User: A helical phenylalanine on the target, the thioesterase ABHD10, is surrounded by side chains from a 64-residue minibinder. Here is the pair.

Target: MENTLVFIHGLESTSQGTKAQYFKKNFPQMIIEDYTDDFKTRMRKLEGILDGKDHLILVGSSFGGLMAAQFALDHEKRVTKLILIAPALTIEGFESAVKQKLQIPVILYHGMKDDVVDPYAVKKIAEKAFNHLEHHLVDDNHPLNNVFPHLPWSKLLCSE

Starting binder: MDERIFRDPRVRRLFVEFLRREFAGYPYADLVDRYTDRQLFGAFKFFARQFRRFYLRETGEPLR

Predicted complex (target, then binder):
């Protein structure tokens, strides 16, 4: 069964950023678009891009992680798996937006040296939000500069 | 972003308005007034570049 792969970049990145370029090269079918302006505008664009699609595997980085998590909350039946990289879940109100734990698999990677988004605060929030959480604290910074290209993306981007 | 800048009440008020606009239509906007100072300052650092542009647009002057 074929999954639709989606990458959602962070607040200050674009579809031309390092992570996006990695995915374009290694997974050319992945949906990678530019998101600009405020959160509501970014979410509206994401909703439009993914309209009518299902079997989604969403990869979200930082602010894009918050976007991916919010999309999954709104459209859980369309999302097969959520992969979060240093997600900005500490933005206040995310916890309140979670009415019931997401039941889909969620894999989360976070640098223990992240000074932009607190990895321990995110862990607490993620444990309350996601029923099937696989959480990885790694020795890295906010962008995961050292770990990101060595993650098992072929395995991660598969529904199994 | 310098914490001293964030302690200016006018800067804080504009940052709260920035967040309300940023997240309009989502629960995040409704809960901004309930953030602790630590949480709000964390968001201030996270949105630093976006807020500097907002501040210039709203006031006609650069932040700090």
């Amino acid at each position: 069964m074929e999954n639709t792969l989606v990458f959602i970049h962070g607040l200050e990145s674009t579809s031309q950023g390092t992570k996006a370029q990695y995915f374009k090269k290694n997974f050319p079918q992945m949906i990678i678009e530019d998101y600009t302006d405020d959160f509501k505008t970014r979410m509206r664009k994401l909703e439009g891009i993914l309209d009518g699609k299902d079997h989604l595997i969403l990869v979200g980085s930082s602010f894009g992680g918050l976007m991916a998590a919010q999309f999954a909350l709104d459209h859980e039946k369309r999302v097969t798996k959520l992969i979060l990289i240093a997600p900005a879940l500490t933005i206040e109100g995310f916890e309140s937006a979670v009415k019931q734990k997401l039941q889909i698999p969620v894999i989360l990677y976070h640098g223990m040296k992240d000074d932009v988004v607190d990895p321990y605060a995110v862990k607490k929030i993620a444990e309350k939000a996601f029923n099937h959480l696989e959480h990885h604290l790694v020795d890295d910074n906010h962008p995961l500069n050292n770990v990101f290209p060595h993650l098992p993306w072929s395995k991660l981007l598969c529904s199994e | 972003m310098d914490e001293r800048i964030f302690r200016d009440p006018r800067v804080r008020r504009l940052f709260v308005e920035f967040l309300r606009r940023e997240f309009a239509g989502y629960p995040y906007a409704d809960l901004v007034d309930r953030y602790t100072d630590r949480q709000l300052f964390g968001a201030f650092k996270f949105f630093a570049r976006q807020f500097r542009r907002f501040y210039l647009r709203e006031t006609g002057e650069p932040l700090r």

What kind of evidence describes their interface?

Model: Every structure and binding effect here is computed; none of these binders has been made or tested. Each mutant is compared with the template, the best binder so far.

User: Binder E22 touches target D38 and F39, hydrogen-bonding to the F39 backbone, while P27 rests on target A97. Explain what E22Q+P27E does to binding.

Model: It is predicted to enhance binding and becomes the template. Q22 adds a backbone hydrogen bond to target K40, and E27 forms a salt bridge with target K99. Removing a negative charge beside D38 and pairing one with K99 could both help.

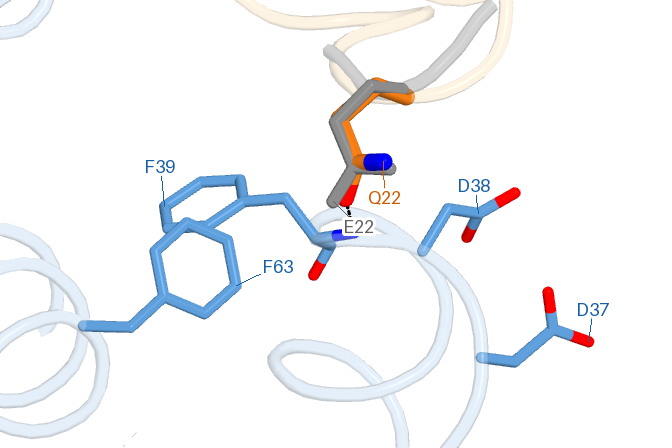
E22Q near target D38 and F39, with the old side chain gray, the new one orange and target residues blue. These views use one predicted model apiece and draw its polar contacts as dashes; the description keeps to bonds found in a majority of the models.

User: Binder V32 has no steady contact, Y35 touches target E92, and F46 meets target L11, F63, A88, I91 and V116. Does V32A+Y35M+F46V damage the interface?

Model: No, it likely benefits binding, and all three edits carry forward. A32 makes no steady contact, M35 stays on E92, and V46 keeps only A88 and I91. Binder E27 gains a hydrogen bond to the target A97 backbone, but the contacts don't clearly explain the gain.

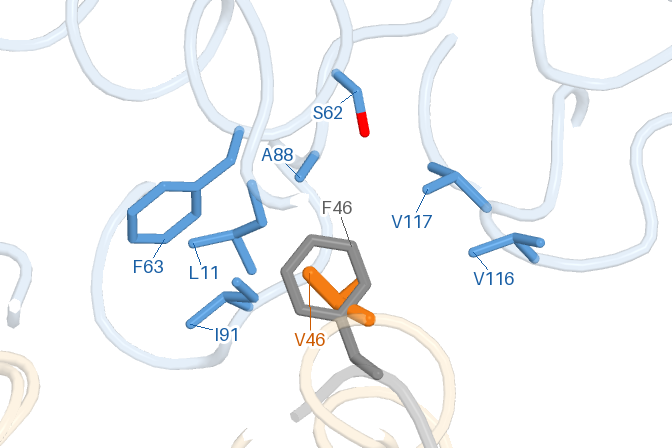
F46V among target L11, F63, A88, I91 and V116.

User: Binder F47 lies against target L11, F63 and I91. Does F47L hold on more tightly?

Model: Seemingly not; its predicted grip is similar, so the template stays. L47 loses I91, while binder F23 picks up F63, perhaps compensating.

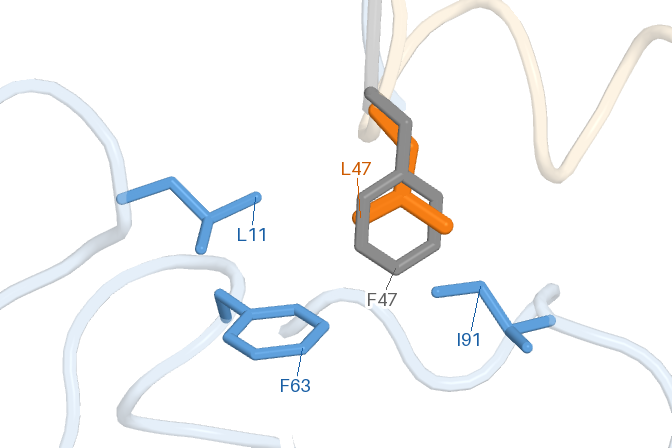
F47L beside target L11, F63 and I91.

User: Binder F23 touches target F39, L66 and I91; E27 engages target S96, A97 and K99; L31 grazes target E92, G93 and S96. In which direction does F23Y+E27Y+L31Y push binding?

Model: Sharply downward, in the prediction, with no reliable placement on the target. A hydroxyl in F23's greasy surroundings, the loss of E27's charge or extra bulk at 31 could each be responsible.

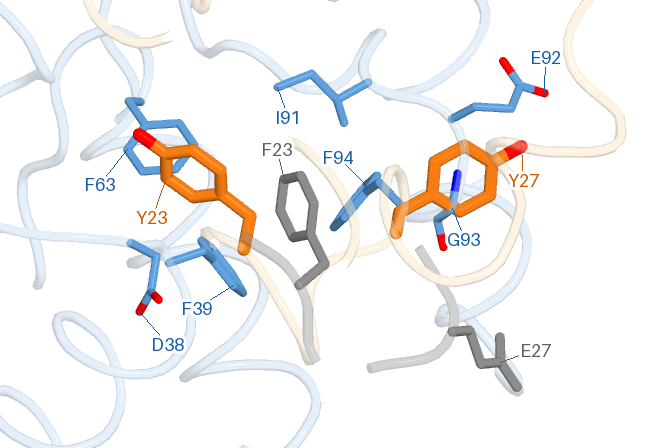
E27Y and F23Y, laid onto the template's pose, near target F39, I91 and G93.

User: Binder R21 makes a backbone hydrogen bond to target K40, and V46 touches target A88 and I91. Should R21K+V46Y be considered a gain-of-binding mutant?

Model: No, predicted binding is neutral, and neither edit is kept. K21 preserves the bond. Y46 adds target L11, F63, V116 and V117, with hydrogen bonds to S62 and the F63 backbone. The cost of burying a hydroxyl may offset those gains.

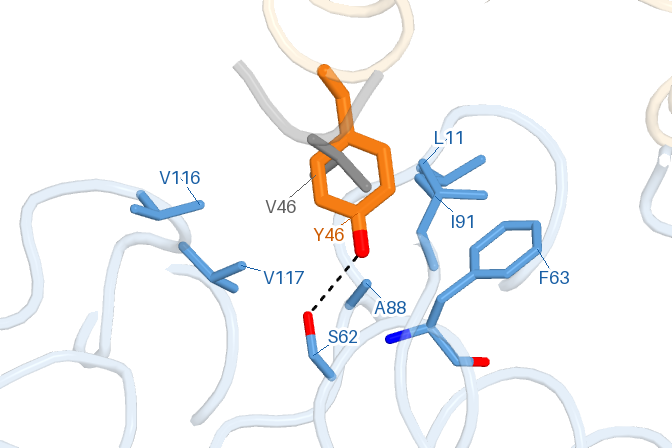
V46Y among target S62, F63, A88 and I91.

User: Binder L31 only brushes target E92, G93 and S96. Explain what L31Q does.

Model: It leaves predicted binding about unchanged, and L31 stays. Q31 settles against E92 while a few contacts elsewhere shift, suggesting a peripheral position that tolerates polarity.

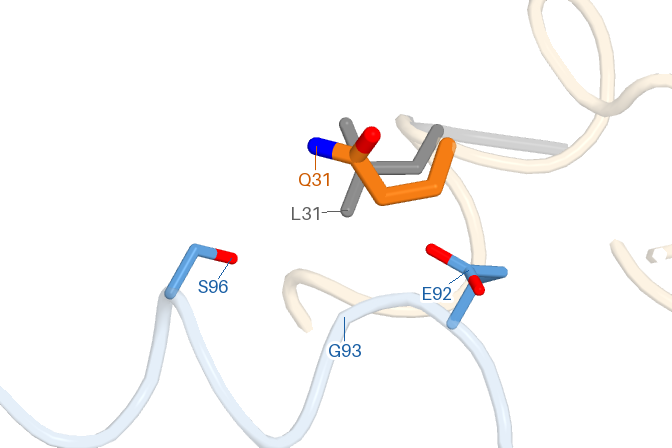
L31Q near target E92, G93 and S96.

User: Binder M35 leans on target E92. Can you tell me whether M35L harms the interface?

Model: Binding likely holds, and the template stands. Leucine makes the same contact, so methionine's sulfur seems dispensable.

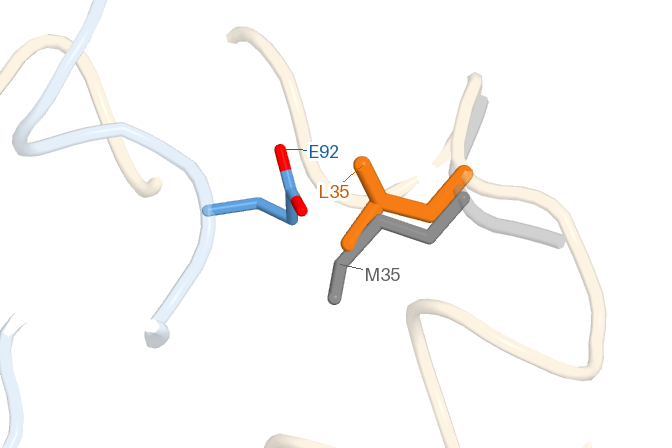
M35L beside target E92.

User: Binder R21 bonds to target K40, and Q22 touches target D38 while bonding to the F39 and K40 backbone. Does R21K+Q22R grip more tightly?

Model: Seemingly not; the predicted grip loosens drastically, leaving no trustworthy pose. K21 is tolerated alongside Y46, so suspicion falls on R22, whose long, charged side chain may disrupt this close backbone pairing.

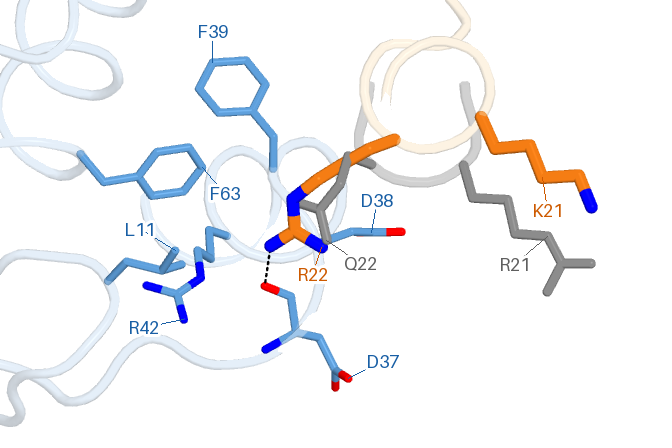
Q22R and R21K near target D38, F39 and R42.

User: Back to binder F47, on target L11, F63 and I91. Which way does F47I push binding?

Model: Nowhere much, by the prediction, so F47 remains. Like leucine, isoleucine keeps L11 and F63 as binder F23 reaches F63. Hydrophobicity seems to matter more here than a ring.

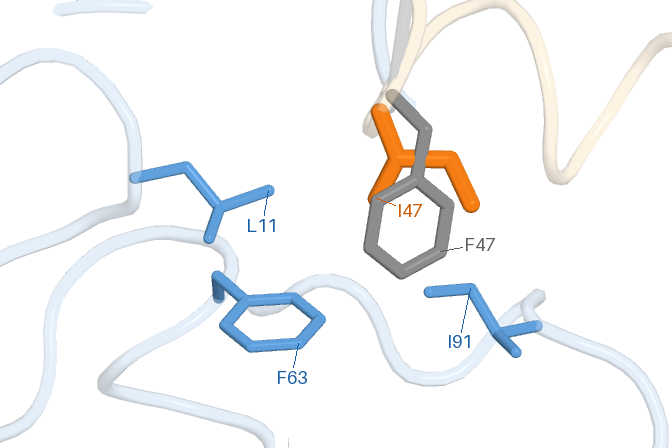
F47I beside target L11, F63 and I91.

User: Binder E27 pairs with target K99. Y28 touches target L66, I91, G93 and F94 and hydrogen-bonds to Q70; Q50 meets target L11 and E12. Does E27N+Y28I+Q50H count as a gain?

Model: No, it is predicted to lose binding heavily and is discarded. H50 retains its contacts, but N27 merely touches target A97, and I28 gives up L66, F94 and Q70. The missing salt bridge and ring are both plausible causes.

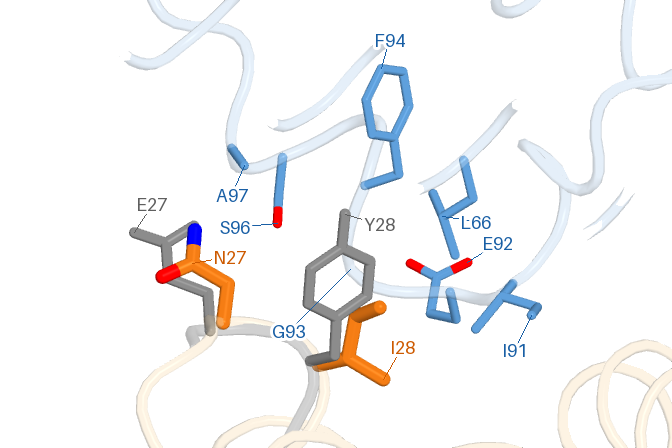
Y28I and E27N near target L66, I91, F94 and A97.

User: Binder G42, in a helix, has no steady target contact. Explain what G42A does.

Model: It enhances predicted binding and becomes the template. A42 only grazes target T90, so the benefit may come from alanine stabilizing the helix that carries binder V46, F47 and Q50.

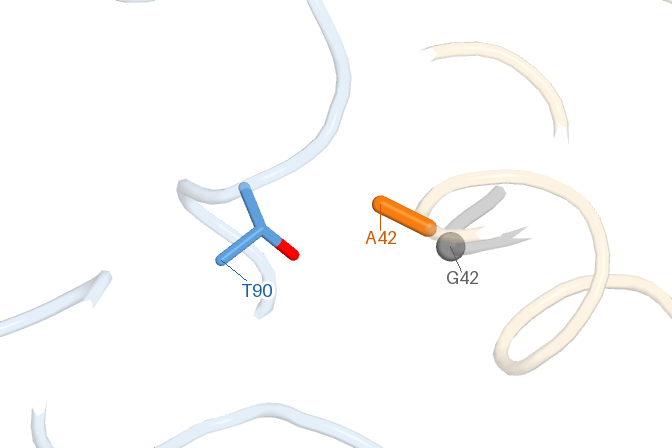
G42A beside target T90.

User: Given that light touch between binder A42 and target T90, does A42V damage the interface?

Model: No, binding likely holds, though A42 is retained. Valine sits more fully against T90, but its weaker preference for helices may cancel the benefit.

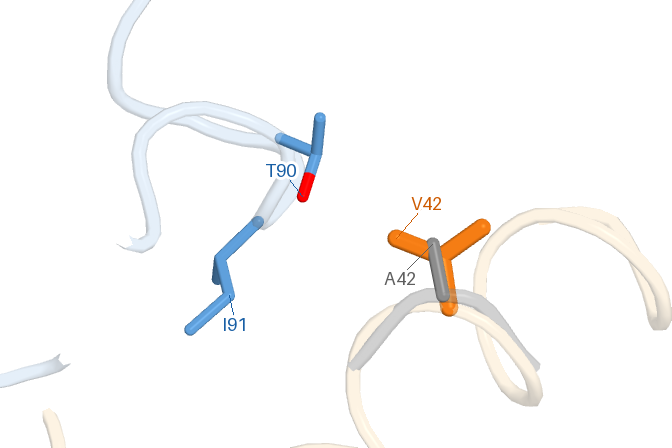
A42V near target T90 and I91.

User: Binder Y26 covers target F39, K40, M43 and Q70, A42 grazes target T90, and K45 touches target V116. Does Y26L+A42V+K45R hold on more tightly?

Model: Seemingly not; its predicted grip loosens, and it is dropped. L26 keeps only F39, V42 meets T90, and R45 skims target D115 and V116. Since A42V alone is neutral, the lost ring is a likely cause, though R45 may contribute.

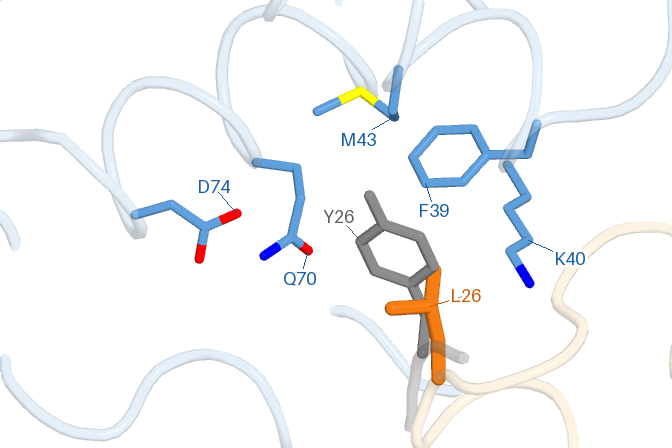
Y26L near target F39, K40, M43 and Q70.

User: Binder A24 sits in a loop against target K40. In which direction does A24S push binding?

Model: Predicted binding stays put, as does the template. Serine keeps the contact, and its hydroxyl apparently adds little.

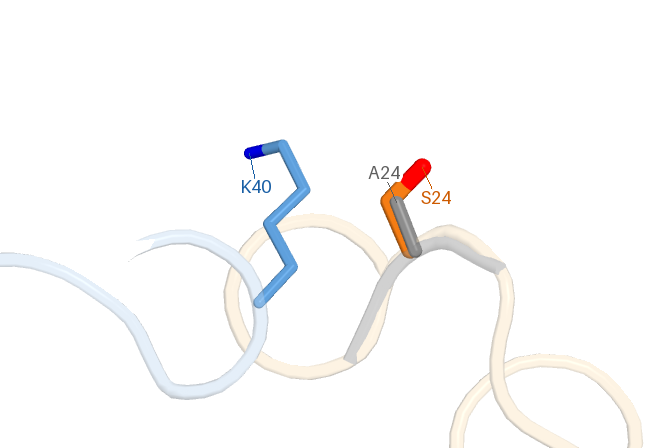
A24S beside target K40.

User: Binder F23 touches target F39, L66 and I91, K45 meets target V116, and R49 forms a salt bridge with target E12. Is F23W+K45R+R49L a gain-of-binding mutant?

Model: No, it shows a large predicted loss and is set aside. W23 loses L66, R45 stays on V116, and L49 touches E12 without pairing charges. Neighboring binder A24, E27 and Y28 also lose contacts, hinting that tryptophan is too bulky, although the edits aren't separated.

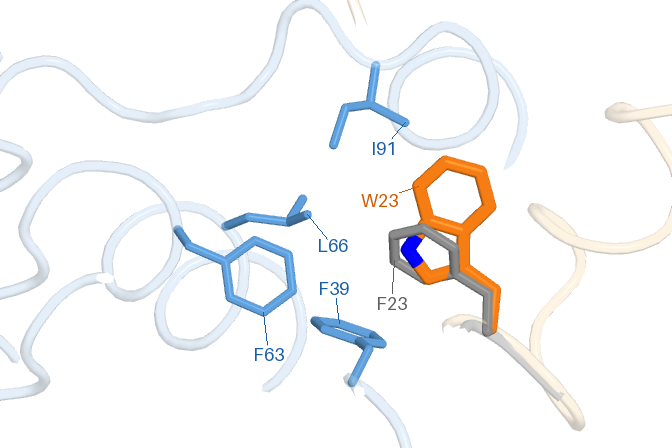
F23W among target F39, F63, L66 and I91.

User: Explain what R49Y does on its own, given binder R49's salt bridge with target E12.

Model: It leaves predicted binding much the same, and R49 stays. Y49 hardly reaches E12, and binder Q50 loses its hydrogen bond there. These polar links seem optional, which points to W23 or R45 in the previous mutant.

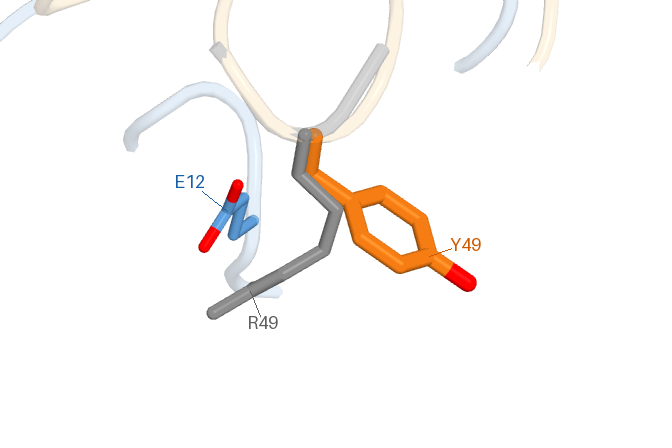
R49Y beside target E12.

User: Binder Y26 spans target F39, K40, M43 and Q70. Would Y26F damage that patch?

Model: No, binding likely holds, with no change of template. Phenylalanine keeps all those contacts, suggesting that the ring does the work.

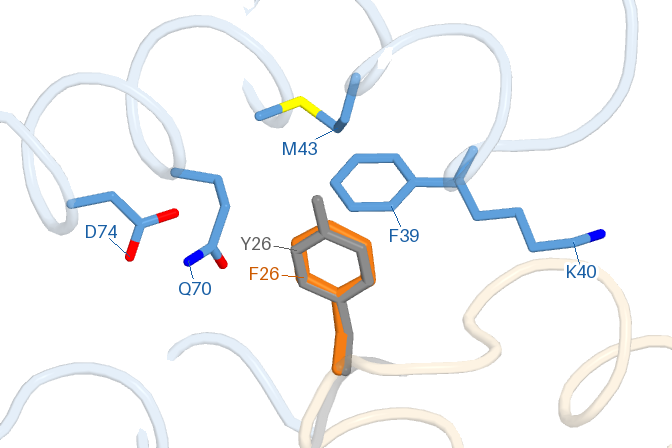
Y26F near target F39, K40, M43 and Q70.

User: Binder A42 brushes target T90, and V46 touches target A88 and I91. Does A42Y+V46L hold on more tightly?

Model: Seemingly not; its predicted grip weakens, and it is not kept. Y42 reaches target T90 and D118, L46 trades A88 for F63, and binder F47 loses I91. Position 46 accommodates even tyrosine, so crowding at 42 is the likelier, though unproven, cause.

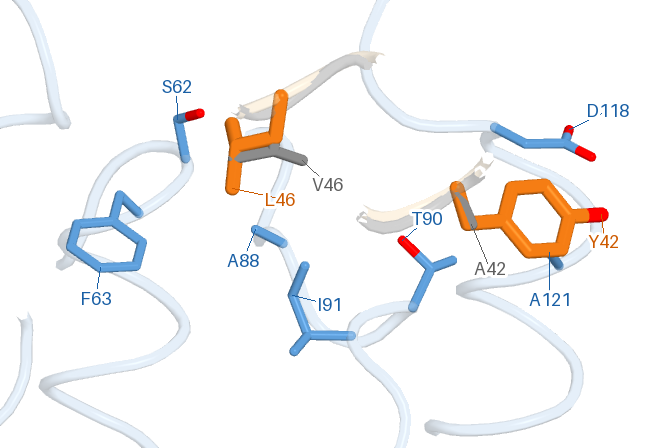
V46L and A42Y near target F63, T90, I91 and D118.

User: Which binder is best overall, and what does this target want?

Model: The best carries E22Q+P27E+V32A+Y35M+G42A+F46V. It has a confidently modelled interface and is predicted to bind far better than the start.

Final binder: MDERIFRDPRVRRLFVEFLRRQFAGYEYADLADRMTDRQLFAAFKVFARQFRRFYLRETGEPLR

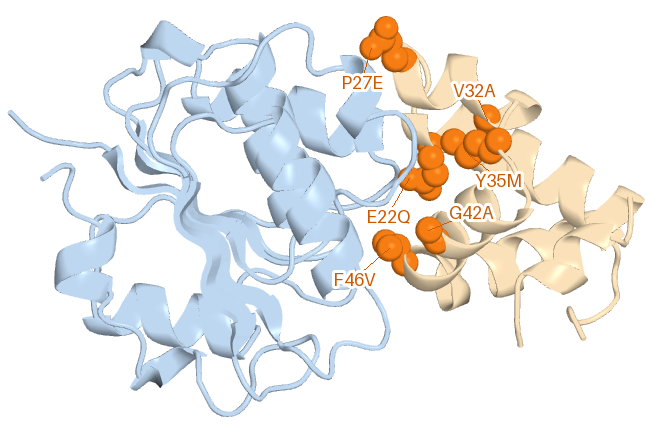
The final complex, with the target pale blue, the binder pale orange and side chains that differ from the start as orange spheres.

The predictions favor an aromatic cluster around target F39: binder F23 reaching L66 and I91, tyrosine or phenylalanine at 26 over M43, and Y28 bonding to Q70. Beside it, they favor Q22 pairing with the target backbone and E27 facing target K99.

On the binder's other contact helix, they favor a small residue at 42, alanine over glycine, and a hydrophobic one at 47 against target L11 and F63. Valine suffices at 46, and binder positions 24, 31, 35 and 49 tolerate the single edits tried.

The predictions caution against enlarging F23, removing the rings at 26 or 28, losing E27's charge, and placing arginine at 22 or 45 or tyrosine at 42. Each warning comes from combined edits, so the individual blame remains an inference.